Biochemist: The target is a pentapeptide repeat-containing protein from Paracoccaceae: MNSRTAIIPSDGQPLRLERAFIRRTVLDGADLTEANLTRADMTGASARGANFKNTILNKTIMRGVDLTGALNITVDQLADALIDDTTILPNYIDRAAVERLQRARRGGLL

The starting design is a 70-residue minibinder: DEELLEIAREYVDDLTEPGDYAEVLNEDGRPVRITYVESEEDPDEPEFYFVVSYEDEDGEKKTKIYRLED

Computed backbone of the complex, before any changes:
Amino acid sequence: MNSRTAIIPSDGQPLRLERAFIRRTVLDGADLTEANLTRADMTGASARGANFKNTILNKTIMRGVDLTGALNITVDQLADALIDDTTILPNYIDRAAVERLQRARRGGLL
Amino acid sequence: DEELLEIAREYVDDLTEPGDYAEVLNEDGRPVRITYVESEEDPDEPEFYFVVSYEDEDGEKKTKIYRLED
């Protein structure tokens, strides 16, 4: 019987999770440093205490995600993501700052 | 961790659709949650993962992510 073999990513190999389906997944405490989550669907996931240092969140669907205590996530990263009022942000993130930056990036028709 | 890998390997044939998960007890009687995840960036070179969530010895929630290969 052929079976898959899990391989732990090395410290120097970022996770490739583009377009991944991660809805309602528990990622608490995960090391997502430098992971590529471009266009991934994280709707309703839990990412409490996860490390988002340099994580690529371009068009990542983060509606309903719990980011309580998330480490190293920035206003700039969140402005690239798709968040809404159901997304729980860490204490150090100013939601209004995220919304202003999102608006500036998306409303630049003028 | 070898224990988490042994646990996860038992679910390779059971968790086959994105978002499928199982919850089991480890040797210490603590829950381990295993979720199957697919990356779809390149349909010719998809990436497959188990996301394994558990509590460490100090009671802190942790997640390890393992890449699967055929």
């Amino acid at each position: 019987m052929n079976s898959r073999t899990a391989i732990i990513p090395s410290d120097g190999q970022p996770l490739r999770l583009e377009r991944a389906f991660i809805r309602r997944t528990v990622l608490d405490g995960a090391d997502l440093t430098e992971a590529n989550l471009t266009r991934a669907d994280m709707t309703g996931a839990s990412a409490r205490g996860a490390n988002f240092k340099n994580t690529i969140l371009n068009k990542t669907i983060m509606r309903g995600v719990d980011l309580t205590g998330a480490l190293n996530i920035t206003v700039d990263q969140l402005a690239d993501a798709l968040i809404d009022d159901t997304t729980i942000l860490p204490n150090y993130i100013d939601r209004a700052a995220v919304e202003r930056l999102q608006r500036a990036r998306r409303g630049g028709l003028l | 961790d070898e224990e988490l890998l042994e646990i996860a390997r038992e679910y390779v044939d059971d968790l086959t659709e994105p978002g499928d998960y199982a919850e089991v007890l480890n040797e210490d009687g603590r829950p381990v949650r295993i979720t199957y995840v697919e990356s779809e960036e390149d349909p010719d070179e998809p990436e497959f993962y188990f996301v394994v969530s558990y509590e460490d010895e100090d009671g802190e929630k942790k997640t390890k992510i393992y890449r699967l290969e055929d």

Where do they meet?

Structural biologist: The binder's sheet lies across target loops from Leu15 to Ala30, and its fourth strand pairs with the target strand spanning Thr5 to Ile8. All structures and binding changes here are computed, not measured. Each step builds on the best design so far, the reference, and is compared with it.

Biochemist: How do Ser39 to Ala and Phe50 to Val affect the favourability of binding?

Structural biologist: It is predicted to go up, so both are kept. In strand 2, Ser39 hydrogen-bonds to the backbone of target Glu18. Alanine gives that up but touches target Ala20 as well as Leu17, suggesting a small nonpolar niche. Val50 only grazes target Ala6, though either replacement could be responsible.

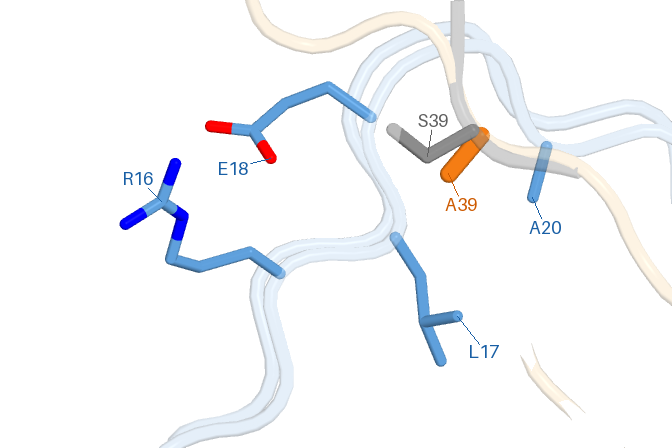
Ser39 to Ala, old side chain gray and new orange, with target Arg16, Leu17, Glu18 and Ala20 in blue. Here and below, any dashes link polar atoms that lie close in one sampled model; the text follows the consensus of the predictions, so the two can differ.

Biochemist: Does binding rise after Glu6 to Ala, Arg67 to Ile and Glu69 to Ile?

Structural biologist: Yes, predicted binding rises, and all three carry forward. Strand 4 shifts its backbone pairing: position 67 moves from target Ile7 to Ile8, and 69 from target Thr5 to Ala6. Both isoleucines, which generally suit strands, rest against target Ile8, while the binder's helix gains contacts with target Ile7. Position 6 has no steady partner either way, and individual contributions are unresolved.

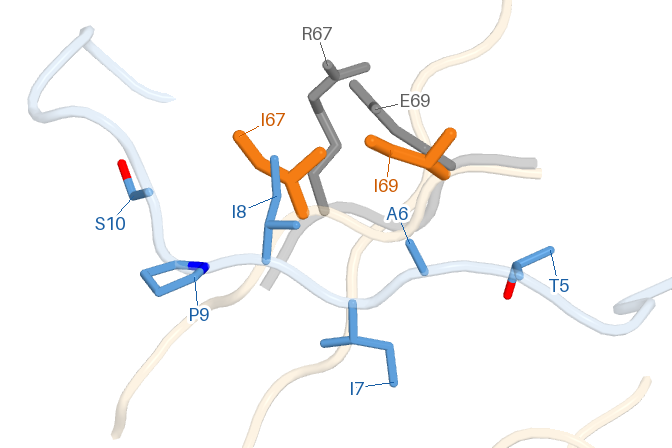
Arg67 to Ile and Glu69 to Ile beside target Thr5 through Ser10.

Biochemist: Is binding gained or reduced with Leu5 to Gly and Glu41 to Lys?

Structural biologist: Reduced in the prediction, so the reference stands. Glycine loses Leu5's contacts with target Ile7 and Pro9 and may loosen the helix. Lys41 removes a like charge near target Glu18, but hardly reaches that residue.

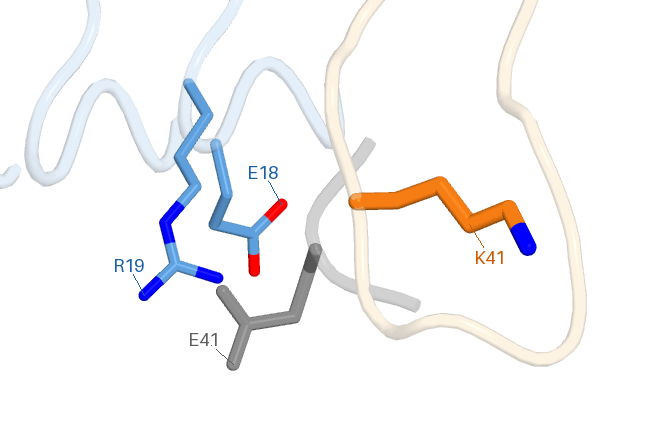
Glu41 to Lys near target Glu18 and Arg19.

Biochemist: Is Asp70 to Gln enhancing, neutral or detrimental for affinity?

Structural biologist: Enhancing, as modelled, and it joins the reference. The terminal aspartate only brushes target Met1 and Thr5, whereas glutamine lies against target Arg4 and hydrogen-bonds to it, perhaps through its longer reach. The backbones of binder Val12 and Leu15 also engage that arginine.

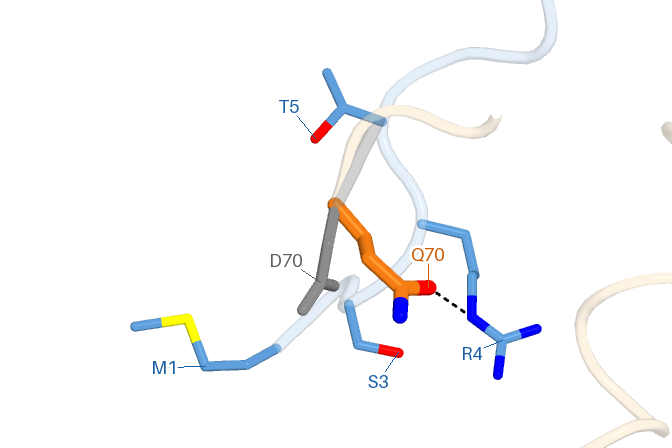
Asp70 to Gln with target Met1, Ser3, Arg4 and Thr5.

Biochemist: What does Leu68 to Val do to the favourability of binding?

Structural biologist: It goes down sharply in the prediction, so leucine stays. Leu68 rests against target Arg4, while the shorter valine merely skims target Thr5 to Ile7. Binder Val12 loses target Arg4, and binder Ile69 loses its backbone bond, which in this reference is to target Thr5. Leucine's reach probably supports this whole corner.

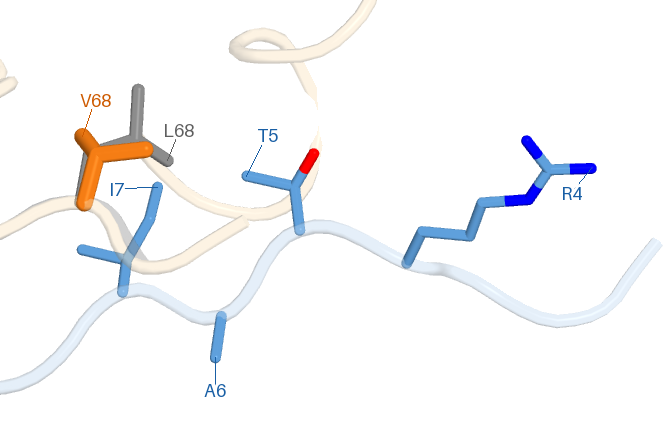
Leu68 to Val beside target Arg4 through Ile7.

Biochemist: Does binding rise with Tyr36 to Glu?

Structural biologist: No, predicted binding falls steeply, and the replacement is dropped. Tyr36 has only marginal contact with target Arg4, and the variant cannot be placed reliably, so contacts don't explain this. The ring may support the binder's own fold.

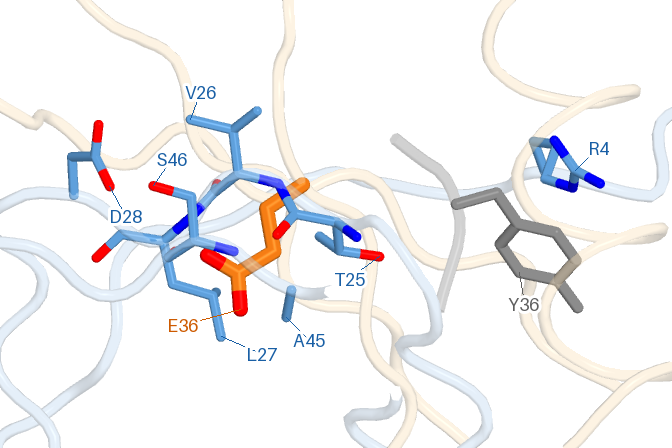
Tyr36 to Glu, overlaid on the reference pose, with target residues including Arg4 and Thr25 through Asp28.

Biochemist: Is binding gained or reduced with Lys61 to Trp?

Structural biologist: Reduced, as computed, so lysine remains. Both side chains lie against target Asp28, but only lysine complements its charge. That loss may outweigh a new hydrogen bond from binder Arg33 to the backbone of target Arg24.

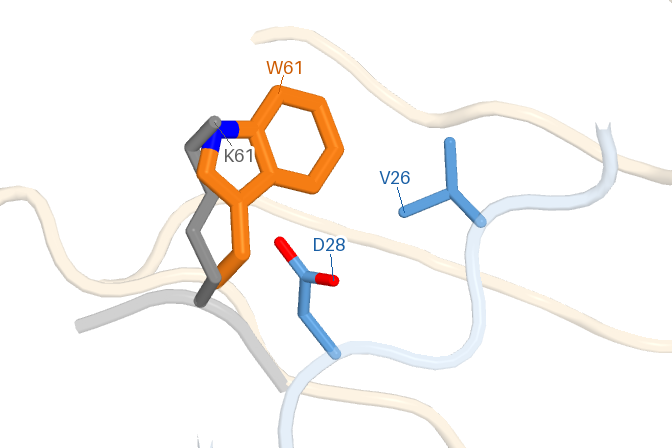
Lys61 to Trp near target Val26 and Asp28.

Biochemist: How would you classify Glu41 to Asn, Glu47 to Asn and Leu68 to Glu?

Structural biologist: Strongly detrimental to predicted affinity, and none is kept. No dependable pose emerges. Asn47 cannot reproduce Glu47's salt bridge to target Arg16, and Glu68 puts charge where leucine provides packing. Either could hurt, but the three replacements cannot be separated.

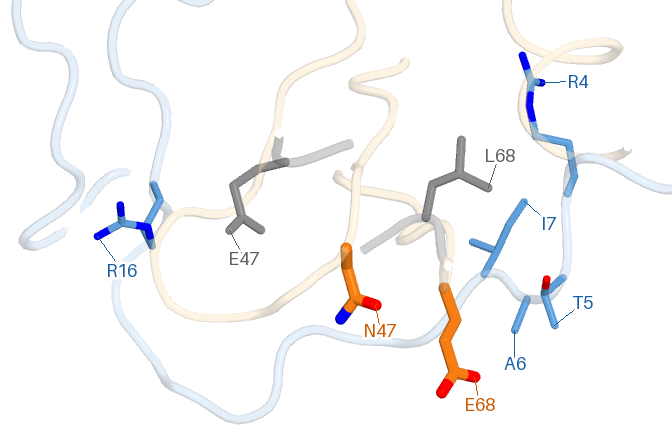
Leu68 to Glu and Glu47 to Asn, overlaid on the reference pose, with target Arg4 through Ile7 and Arg16.

Biochemist: How does favourability respond to Val37 to Thr and Glu47 to Trp?

Structural biologist: It is essentially unaffected in the prediction, and the reference holds. Thr37 keeps valine's contact with target Ile22 and adds a hydrogen bond to the backbone of target Phe21. Trp47 still lies against target Arg16, without the salt bridge. Gains and losses may cancel.

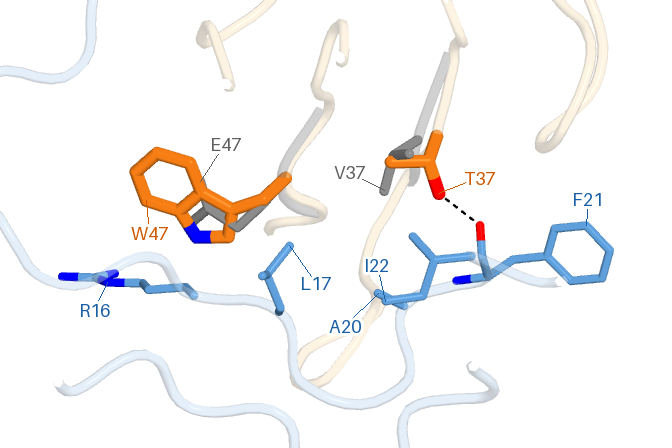
Val37 to Thr and Glu47 to Trp with target Arg16, Leu17 and Ala20 through Ile22.

Biochemist: Does binding rise after Pro18 to Asp and Tyr66 to Phe?

Structural biologist: No, modelled binding falls a long way, and both are discarded. Asp18 nearly loses the contact that loop residue Pro18 makes with target Phe21, while Phe66 preserves tyrosine's contacts with target Ile7 to Pro9. Binder Glu38, Ile69 and Gln70 all lose hydrogen bonds to the target, so either replacement could be at fault.

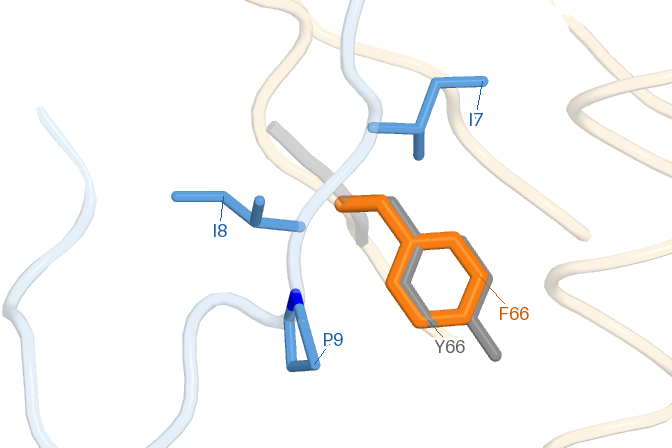
Tyr66 to Phe against target Ile7, Ile8 and Pro9.

Biochemist: Is binding gained or reduced with Lys62 to His?

Structural biologist: Predicted binding is reduced, so Lys62 stays. It only grazes target Asp28 and Gly29, and histidine grazes just the aspartate. Such faint contacts explain little, though losing positive charge near that acid may matter.

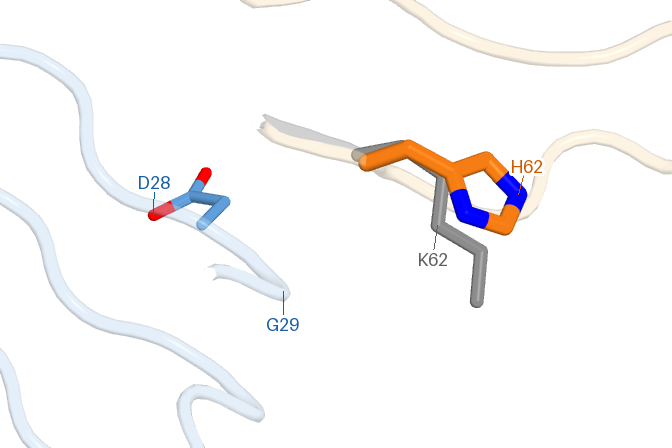
Lys62 to His near target Asp28 and Gly29.

Biochemist: Are Asp13 to Leu and Tyr66 to Gln enhancing, neutral or detrimental?

Structural biologist: Severely detrimental to computed affinity, and neither is retained. In the reference, helix residue Asp13 touches target Arg4 and Tyr66 covers target Ile7 to Pro9. The variant has no trustworthy placement. Removing a ring from that nonpolar stretch is a plausible cause, but Leu13 may contribute.

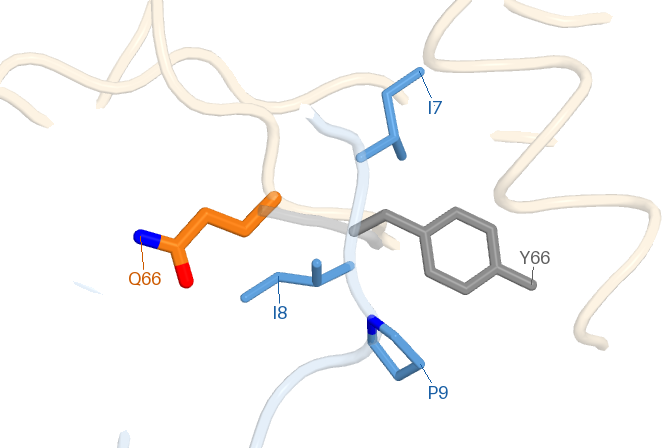
Tyr66 to Gln, overlaid on the reference pose, with target Ile7, Ile8 and Pro9.

Biochemist: How does Glu41 to Pro affect the favourability of binding?

Structural biologist: It goes up in the prediction, giving a new reference. Glu41 sits near the like-charged target Glu18. Proline keeps that contact without the charge and adds target Arg16, while binder Glu40 gains a backbone hydrogen bond to target Arg19. Less repulsion and a stiffer loop may both help. Lysine and asparagine also remove the acid, but their accompanying replacements obscure the comparison.

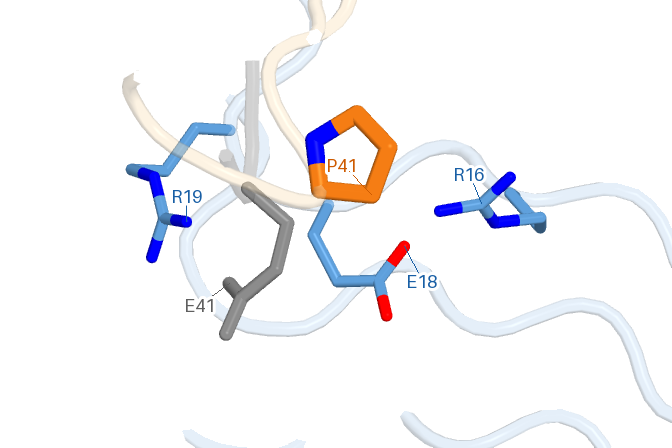
Glu41 to Pro with target Arg16, Glu18 and Arg19.

Biochemist: Does binding rise after Val37 to Leu?

Structural biologist: No, predicted binding stays about flat, and valine remains. Both touch target Ile22, and the extra carbon finds no new partner.

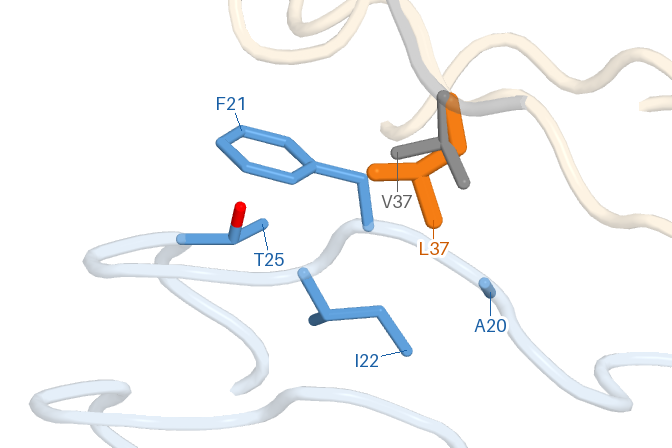
Val37 to Leu near target Ala20, Phe21, Ile22 and Thr25.

Biochemist: Is binding gained or reduced with Arg33 to Phe, Glu38 to Gln and Glu40 to Met?

Structural biologist: Reduced, as modelled, leaving the reference unchanged. Phe33 loses arginine's contact with target Val26, and Met40 touches target Arg19 without glutamate's salt bridge. Binder Pro18 also leaves target Phe21. The backbone bonds from positions 38 and 40 survive, which points toward the side-chain losses.

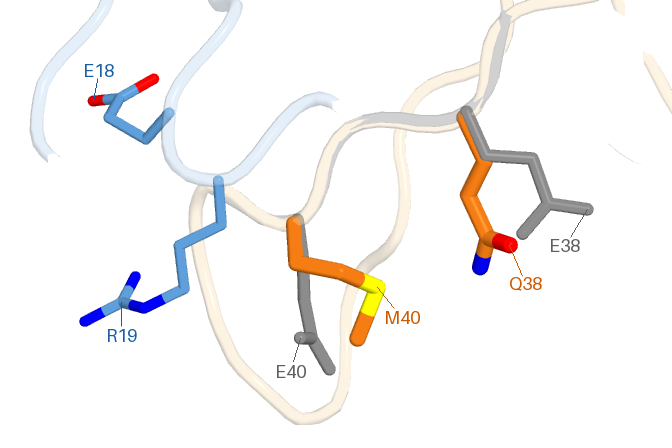
Glu40 to Met and Glu38 to Gln beside target Glu18 and Arg19.

Biochemist: How would you classify Val37 to Phe, Ala39 to Gln and Val51 to Met?

Structural biologist: Strongly detrimental to predicted affinity, so all are dropped. Phe37 adds target Leu17, and Met51 turns glancing contact into packing against target Ile22, Thr25 and Leu27. However, Gln39 loses target Ala20, and binder Pro18, Pro41 and Val50 lose contacts too. Three larger side chains together may prop the surfaces apart.

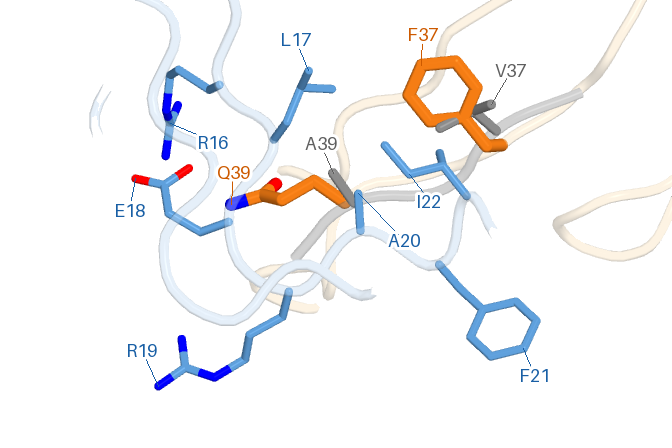
Ala39 to Gln and Val37 to Phe with target Arg16 through Ile22.

Biochemist: Which design is best overall?

Structural biologist: The one carrying Ala6, Ala39, Pro41, Val50, Ile67, Ile69 and Gln70, predicted to bind far better than the start: DEELLAIAREYVDDLTEPGDYAEVLNEDGRPVRITYVEAEPDPDEPEFYVVVSYEDEDGEKKTKIYILIQ

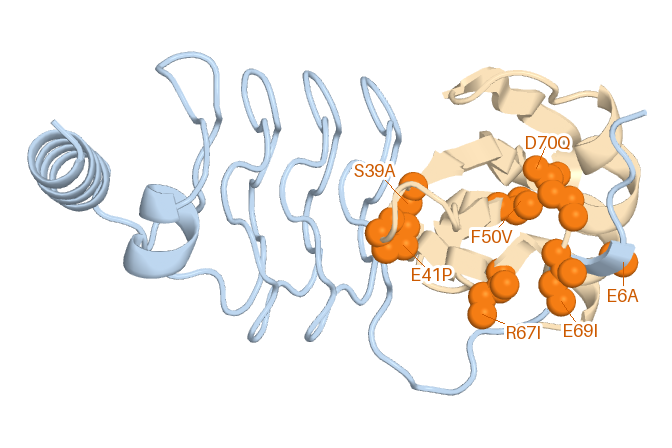
The final complex, target pale blue and binder pale orange, with side chains that differ from the start as orange spheres.

Biochemist: What does this target want from a binder?

Structural biologist: The predictions favour a nonpolar strand paired with the target's N-terminal strand. Binder Tyr66, Ile67, Leu68 and Ile69 cover target Ala6 to Pro9, helped by Leu5 from the binder's helix. Glutamine is preferred to aspartate at binder position 70, although its contact with target Arg4 is absent from the final model.

Along the target's loops, they favour small Ala39 against target Leu17 and Ala20, Pro41 beside target Glu18, and a medium-sized residue at 37 against target Ile22. The best design also retains Pro18 on target Phe21 and complementary charges: Glu40, Glu47 and Lys61 facing target Arg19, Arg16 and Asp28, respectively, though Glu47's salt bridge may be dispensable.

On the binder, the predictions argue against shortening Leu68, making Tyr36 acidic or giving up the lysines at 61 and 62. Combined replacements also caution against disturbing Pro18 and Tyr66, or enlarging positions 37, 39 and 51 at once.